Ranking antibody variants against a Nisaea Hpt domain protein

The target is an Hpt domain-containing protein from Nisaea, possibly a single domain of it. Its site is a mostly helical surface that mixes acidic side chains with arginines and hydrophobic patches.

Target sequence: MTDGDLRQAFLALRDEFLEICRGRIGVIERNWSEITSGSDDAKNPEALEFVKREAHTIAGTSGTYGYADVSKSAKELEVLCIRLMDQGVSDMDDAQKEELAAAVTSLLEESTRMFADPEIGTVPF

Starting antibody Fv: VH: QVQLVQSGAEVKKPGASVKVSCKAFGYTFTSYLIHWVRQAPGQGLEWVGWIDPKSGRTRYAQKFQGRVTMTRDTSISTAYMELSRLRSDDTAVYYCARQDLTWIYPYFDYWGQGTMVTVSS VL: DIQMTQSPSSVSASVGDRVTIACQASQSISNYLNWYQQRPGKAPQLLIYKASTLHSGVPSRFSGSGSGTDFTLTINSLQPEDFATYYCQQYYLLPSTFGGGTKLEIK

Predicted complex (target, then binder):
């Protein structure tokens, strides 16, 4: 197997990751929209759980392809979700809501940069 | 409120260079990619490339590699596109357009008014 | 690169008519298809994104449909301001590419 063959296999896996990651970010956007709409605060714990799980997975998998800024933003969002869930989601004050909004926005911005420029990642060959 | 204002029309000879500016108003400049798109007279739209104003990173269509340079000055919220070694088929209106980075789905929601670049001998 | 083919290249129609414009991608682009309207002498303006979602302020007489490779823009009850050129754009992969345009002319 040549270096050219290995590079092509890696890029195929990266492209699959990018496609799946779009879906994970979509789940985060949808659940964040649910939380911000305030239509049913009783669903906020479930919505935040979806955000946390997708952020956890994005943090782990995006690092594999050298998307360090995405991985960092995703990890920060995951950690914040854990803290808010431990405190009780219905008790979020305005500062906590702003903090959550900032963390979600950071991940969306870095992910959108990644999709616009997949080459910011690392190809080991 | 949101507006992209481009520099004025340019007339150039073959072999020269042109630098077009695009000044952004009414939004956070570093939260949007700036794309450049050109349109030859009577023709369709052709993507030239983008610049990320936050990092200064760029990506160019292969057709323009080696002839185009995109830069920005974040202190005045302005993006630039420079095209070198001009030839007559570079005659076109050059547009800047923005893409929201805080929104995952990509589209160009605001465009500059366009800059006509005419290359004639 | 993904090639986008629009048809027809031009169409003549009267105010009140229904017009349909087609756009075909050389490979699947999922729903990463946008439509722009360009009036003579003006910059393009976003009409529809995500194949079928109207941009803010766009009249409901515009609609989009399709997924994968085949997409349609429909204008119901054509108005005088709708006489323009329409472009589809894929932004599934870079370089982002546009269809060749469809010029809508008054009959």
């Amino acid at each position: 197997m040549t270096d050219g063959d290995l590079r092509q296999a890696f890029l195929a896996l990266r492209d699959e990751f990018l496609e799946i990651c779009r879906g994970r970010i979509g789940v985060i956007e949808r659940n964040w929209s649910e939380i911000t709409s305030g239509s049913d605060d009783a669903k906020n714990p479930e919505a935040l759980e979806f955000v946390k799980r997708e952020a956890h997975t994005i943090a782990g998998t995006s690092g594999t392809y050298g998307y360090a800024d995405v991985s960092k933003s995703a990890k920060e969002l995951e950690v914040l979700c854990i803290r808010l869930m431990d405190q009780g989601v219905s008790d979020m004050d305005d500062a906590q809501k702003e903090e959550l909004a900032a963390a979600v926005t950071s991940l969306l911005e870095e992910s959108t940069r990644m999709f616009a420029d997949p080459e910011i990642g690392t190809v080991p060959f | 409120q949101v507006q992209l204002v481009q520099s004025g029309a340019e007339v150039k000879k073959p072999g020269a260079s042109v630098k077009v500016s695009c000044k952004a108003f009414g939004y956070t400049f570093t939260s949007y990619l700036i794309h450049w798109v050109r349109q030859a007279p009577g023709q369709g739209l052709e993507w030239v490339g983008w610049i990320d104003p936050k990092s200064g990173r760029t990506r160019y269509a292969q057709k323009f590699q080696g002839r185009v340079t995109m830069t920005r000055d974040t202190s005045i919220s302005t993006a630039y596109m420079e095209l070198s070694r001009l030839r007559s088929d570079d005659t076109a209106v050059y547009y800047c357009a923005r893409q929201d980075l805080t929104w995952i789905y990509p589209y160009f929601d605001y465009w500059g008014q366009g800059t006509m670049v005419t290359v004639s001998s | 690169d993904i090639q986008m083919t629009q048809s027809p290249s031009s169409v003549s129609a009267s105010v009140g008519d229904r017009v349909t414009i087609a756009c075909q991608a050389s490979q699947s682009i999922s729903n990463y298809l946008n439509w722009y309207q360009q009036r003579p002498g003006k910059a393009p303006q976003l009409l529809i994104y995500k194949a079928s979602t109207l941009h803010s302020g766009v009249p409901s007489r515009f609609s989009g449909s399709g997924s994968g490779t085949d997409f349609t823009l429909t204008i119901n009850s054509l108005q005088p301001e709708d006489f323009a050129t329409y472009y589809c754009q894929q932004y599934y992969l870079l370089p982002s590419t546009f269809g060749g345009g469809t010029k809508l002319e008054i009959k």

All structures and binding effects described here are computed, not measured. Numbering is sequential along each chain and follows no antibody scheme. Binder residues are marked VH or VL, and unmarked residues belong to the target.

At the start, VH D52, VH K54 and VH R57 in CDR-H2 form salt bridges with target R113, E110 and D117, respectively, while CDR-H3 lies against the helix bearing T112. Each round is compared with the parent sequence, the best design up to that point.

Round 1. The variant with S to R at VH position 55 and W to S at VH position 103 is predicted to bind far better. In CDR-H2, VH S55 has no lasting contact, whereas arginine forms salt bridges with D69 and E110 and rests against R113 despite their like charges. In CDR-H3, VH W103 only grazes E29 and T112, while serine makes a backbone hydrogen bond to T112. VH T102 loses contact with T105. Either mutation may contribute, and both are carried forward.

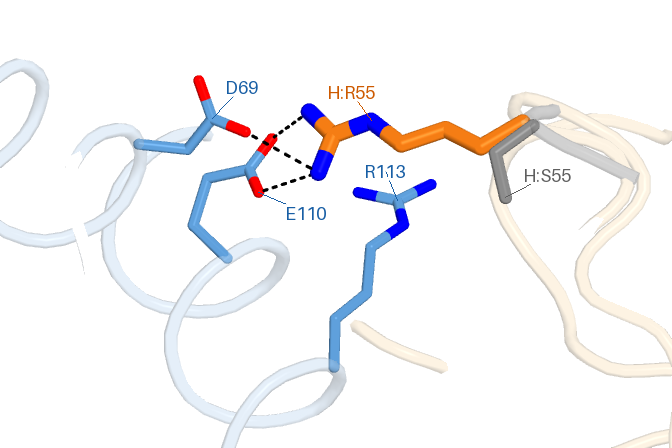
S to R at VH position 55, with the old side chain gray, the new one orange, and target D69, E110 and R113 blue. Each close-up shows one of several predicted models, with close polar atoms joined by dashes; the text goes by what most predictions agree on, which may be fewer bonds.

Round 2. For R to Y at VH position 55 with L to Y at VH position 101, the prediction is strongly unfavorable. VH Y55 trades the salt bridges for a hydrogen bond to D69. In CDR-H3, VH Y101 reaches T105 and L108 and hydrogen-bonds to E109, but both it and VH S103 lose their backbone bonds to T112. New contacts, including a VH K54 salt bridge with E110, apparently fail to compensate. The parent sequence stays.

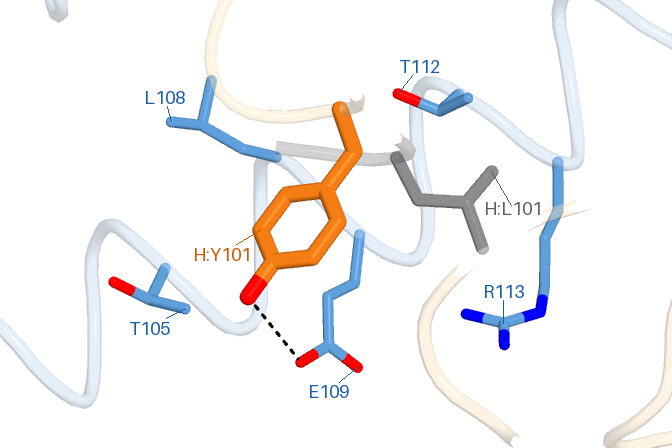
L to Y at VH position 101, with target T105, L108, E109, T112 and R113.

Round 3. Modelled with the target, the variant with D to Y at VH position 52 and L to S at VH position 101 seems a far weaker binder. It cannot be placed reliably, so its contacts are unknown. Removing the charge that pairs with R113, or the leucine that covers E109, T112 and R113, could be responsible. Neither mutation is kept.

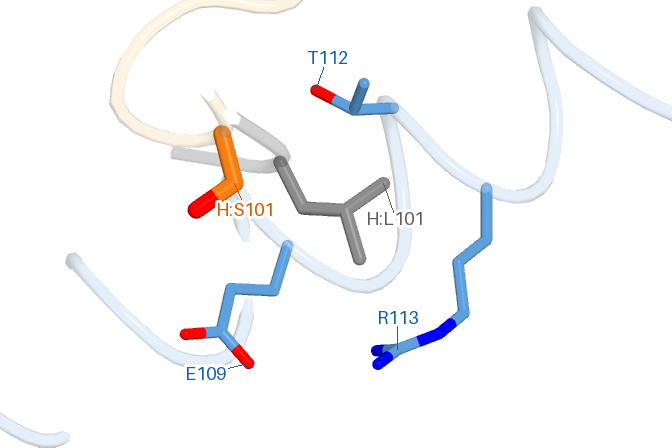
L to S at VH position 101, laid onto the parent pose, with target E109, T112 and R113.

Round 4. With T to R at VH position 102 and L to P at VL position 94, predicted affinity increases. VH T102 contacts E109, and the longer arginine spans both T105 and E109. In CDR-L3, VL L94 merely brushes A116, whereas proline sits against P118. VL Y92 also gains a backbone hydrogen bond to R22. The credit cannot be divided, and both mutations join the parent sequence.

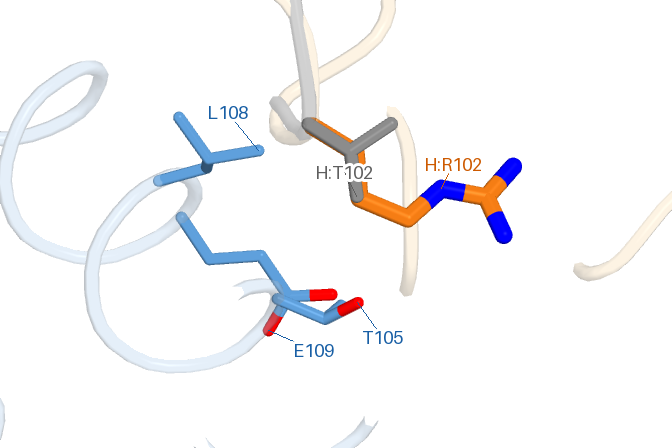
T to R at VH position 102, with target T105, L108 and E109.

Round 5. The computed binding change for D to S at VH position 52 with R to E at VH position 102 is a large decrease. No dependable binding arrangement emerges. Serine cannot keep the salt bridge with R113, and glutamate would bring negative charge close to E109, so either could do harm. Both are dropped.

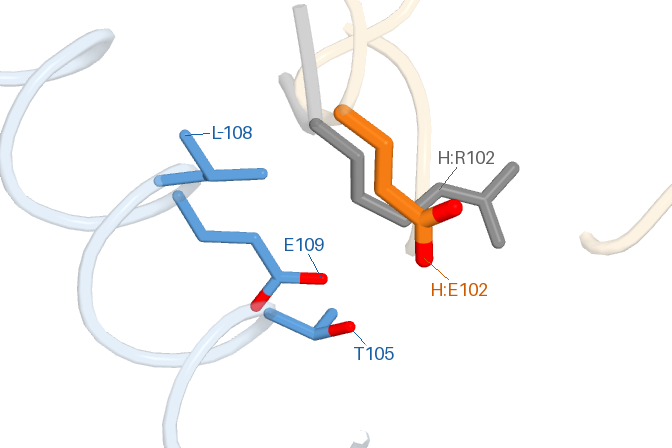
R to E at VH position 102, laid onto the parent pose, with target T105, L108 and E109.

Round 6. With R to S at VH position 55, predicted engagement of the target wanes. The salt bridges with D69 and E110 and the contact with R113 disappear, and serine finds no replacement. This reversal isolates one mutation from round 1 and shows that the arginine contributes in its own right, probably by reaching the acidic pair. VH R55 stays.

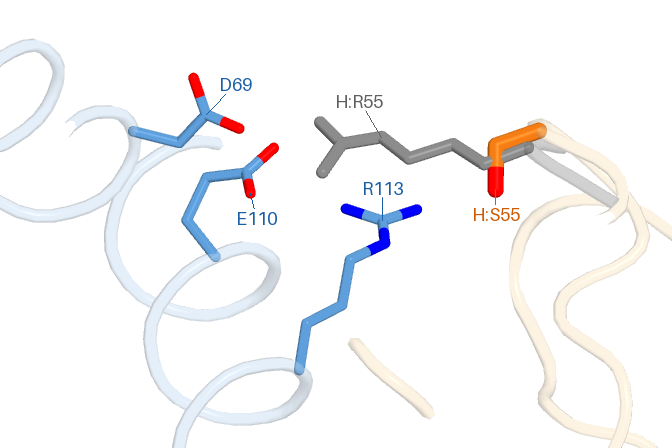
R to S at VH position 55, with target D69, E110 and R113.

Round 7. The variant with K to D at VH position 54 is predicted to bind about as well. Lysine only skims E109 and R113 in this parent sequence, while aspartate forms a salt bridge with R113. That bridge may add little because R113 already pairs with VH D52. The mutation is not kept.

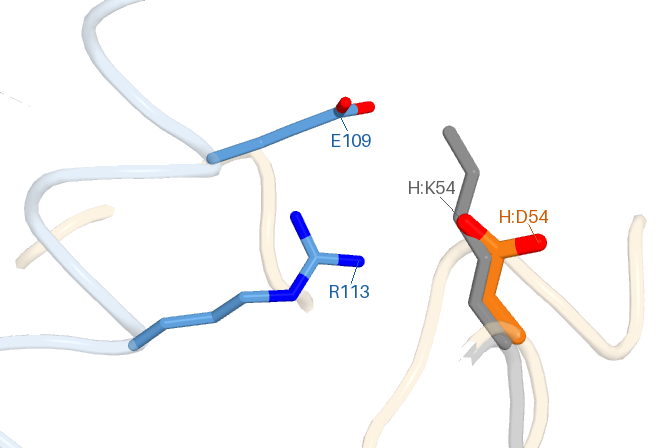
K to D at VH position 54, with target E109 and R113.

Round 8. For I to P at VH position 104, the prediction is neutral. This CDR-H3 isoleucine lies against I25 and F115. Proline keeps I25 and exchanges F115 for E29, while VH L101 picks up E109. Either nonpolar side chain seems adequate here, and the parent sequence retains isoleucine.

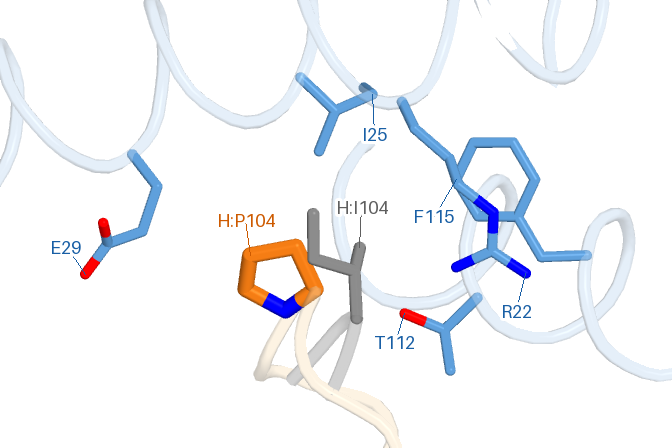
I to P at VH position 104, with target R22, I25, E29, T112 and F115.

Round 9. In the modelled complex, the variant with R to K at VH position 55 and Y to R at VL position 91 seems no different as a binder. Lysine preserves the bridges to D69 and E110, suggesting that positive charge is what counts. In CDR-L3, VL Y91 has a marginal contact with R22, and arginine finds no stable partner. Elsewhere, VH D52 settles against R113, VH R57 loses its bridge to D117, and VH I104 leaves F115. Neither mutation is adopted.

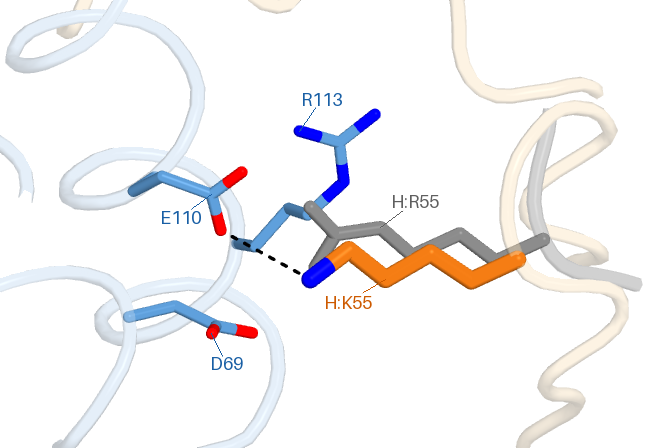
R to K at VH position 55, with target D69, E110 and R113.

Round 10. With D to A at VH position 100 and L to H at VH position 101, predicted affinity falls sharply. The model gives no trustworthy placement. In the parent sequence, VH D100 hardly reaches T112, whereas VH L101 fits against T112 and R113. The more polar histidine may fit poorly, though the aspartate could also help shape CDR-H3. Both mutations are discarded.

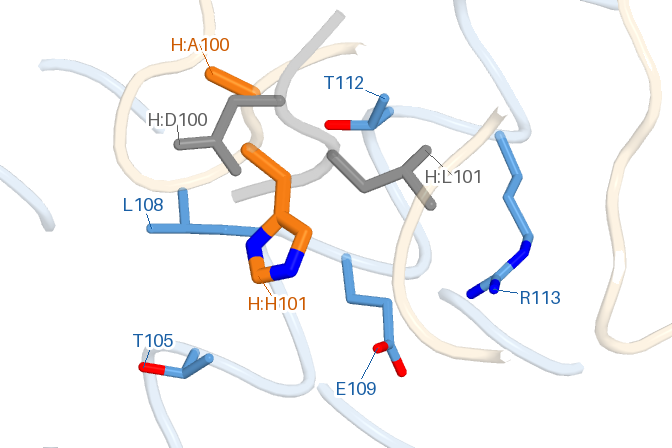
L to H at VH position 101 and D to A at VH position 100, with target T105, L108, E109, T112 and R113.

Round 11. The computed binding change for R to Y at VH position 55 with L to R at VH position 101 is a large decrease. The antibody docks differently. VH Y55 leaves D69 and E110 for D117, P118 and E119, and VH R101 leaves T112 and R113 for hydrogen bonds with R22 and the backbone of F115 and A116. These appear to be poor substitutes, and the parent sequence stands.

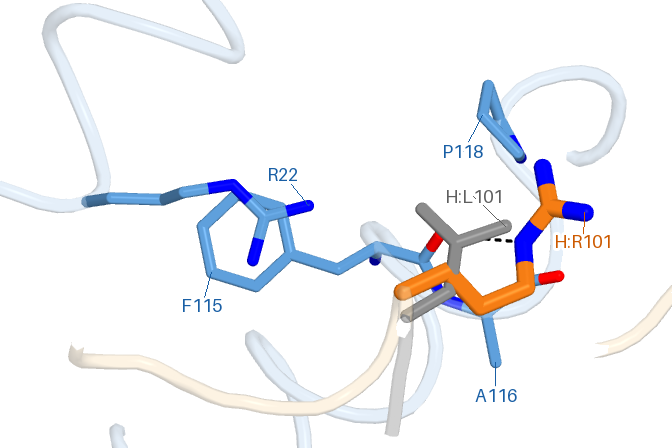
L to R at VH position 101, with the old binder laid onto the new pose, beside target R22, F115, A116 and P118.

Round 12. With T to H at VH position 30, predicted engagement remains about the same. Both residues make only glancing contact with R113, so this CDR-H1 position probably lies too near the rim for the swap to matter. Threonine stays.

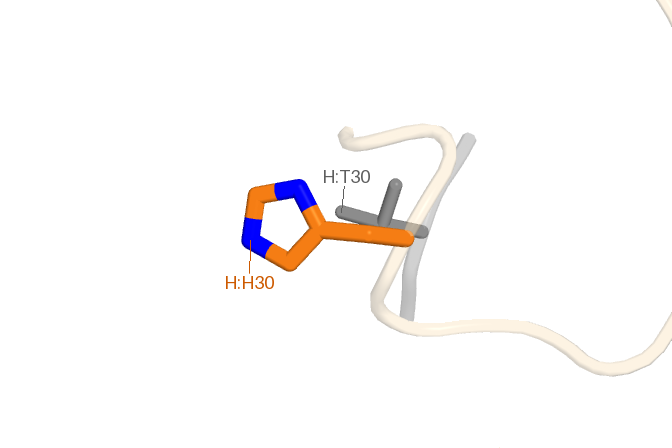
T to H at VH position 30, with no target residue close enough to draw.

Round 13. The variant with S to A at VL position 96 is predicted to bind better. Neither residue at this CDR-L3 position is in sustained contact with the target, so direct contacts do not explain the gain. VH L101 adds contact with E109 and VL Y92 with R22, which may reflect a subtle resettling of the loops. The alanine is carried forward.

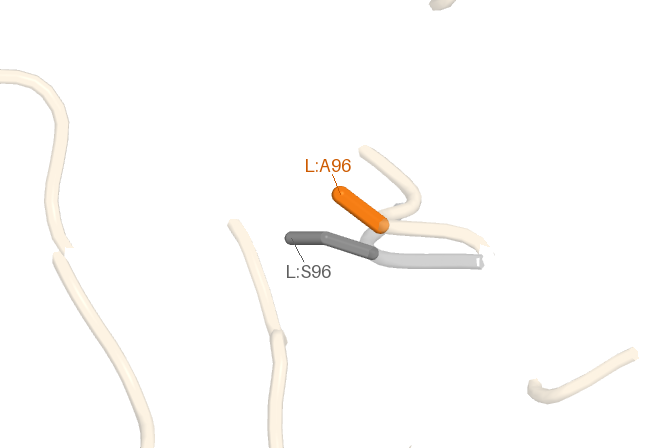
S to A at VL position 96, with no target residue close enough to draw.

Round 14. For D to A at VH position 52 with L to H at VH position 101, the prediction is strongly unfavorable. No convincing complex is obtained. Alanine cannot pair with R113, and histidine may disturb the fit against E109, T112 and R113, but the two effects cannot be separated. The parent sequence is unchanged.

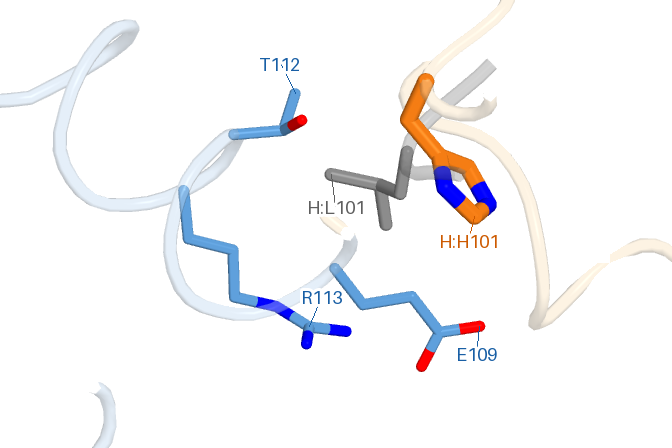
L to H at VH position 101, laid onto the parent pose, with target E109, T112 and R113.

Round 15. Modelled with the target, the variant with R to D at VH position 55 seems a weaker binder. Aspartate loses the contacts with D69, E110 and R113. Neutral serine also does worse here, so the missing long, positive side chain is a simpler explanation than charge repulsion. Arginine is retained.

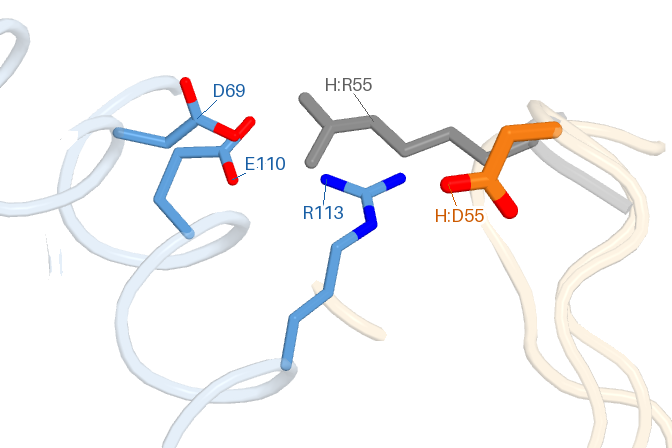
R to D at VH position 55, with target D69, E110 and R113.

Round 16. With R to K at VH position 55 and L to Y at VH position 101, predicted affinity drops steeply. The placement is too uncertain to read contacts from. Because lysine is tolerated in round 9, suspicion falls on the bulky tyrosine replacing leucine against E109, T112 and R113, though it is not tested alone. Neither mutation is kept.

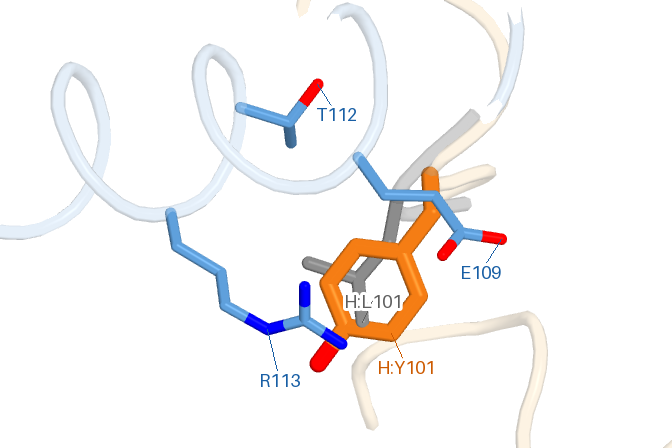
L to Y at VH position 101, with target E109, T112 and R113.

The best design overall is the round 13 variant: VH: QVQLVQSGAEVKKPGASVKVSCKAFGYTFTSYLIHWVRQAPGQGLEWVGWIDPKRGRTRYAQKFQGRVTMTRDTSISTAYMELSRLRSDDTAVYYCARQDLRSIYPYFDYWGQGTMVTVSS VL: DIQMTQSPSSVSASVGDRVTIACQASQSISNYLNWYQQRPGKAPQLLIYKASTLHSGVPSRFSGSGSGTDFTLTINSLQPEDFATYYCQQYYLPPATFGGGTKLEIK

It differs from the start by VH R55, VH R102, VH S103, VL P94 and VL A96. It is predicted to bind far better than the start, with a confidently modelled interface.

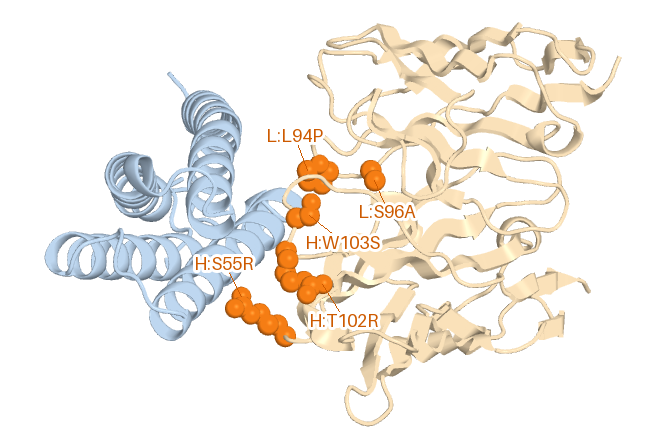
The final complex, with the target pale blue, the binder pale orange, and side chains that differ from the start as orange spheres.

Against this target, the predictions favor a CDR-H2 that matches the mixed charges of the site. That means a long, positive side chain at VH position 55 for D69 and E110, aspartate at VH position 52 for R113, and VH R59 opposite D117. In CDR-H3 they favor leucine at VH position 101, backbone hydrogen bonds from VH L101 and VH S103 to T112, arginine at VH position 102 along T105 and E109, and a nonpolar residue at VH position 104 against I25. In the preferred light chain, VL Y32 and VL Y92 meet R22, VL P94 meets P118, and VL A96 seems to help indirectly.

The predictions argue against serine or aspartate at VH position 55, and against replacing VH D52 or VH L101. Every variant lacking either of those two ranks far worse, although each also carries a second mutation. An added contact is not enough by itself, since an extra salt bridge from VH position 54 leaves predicted binding about where it is.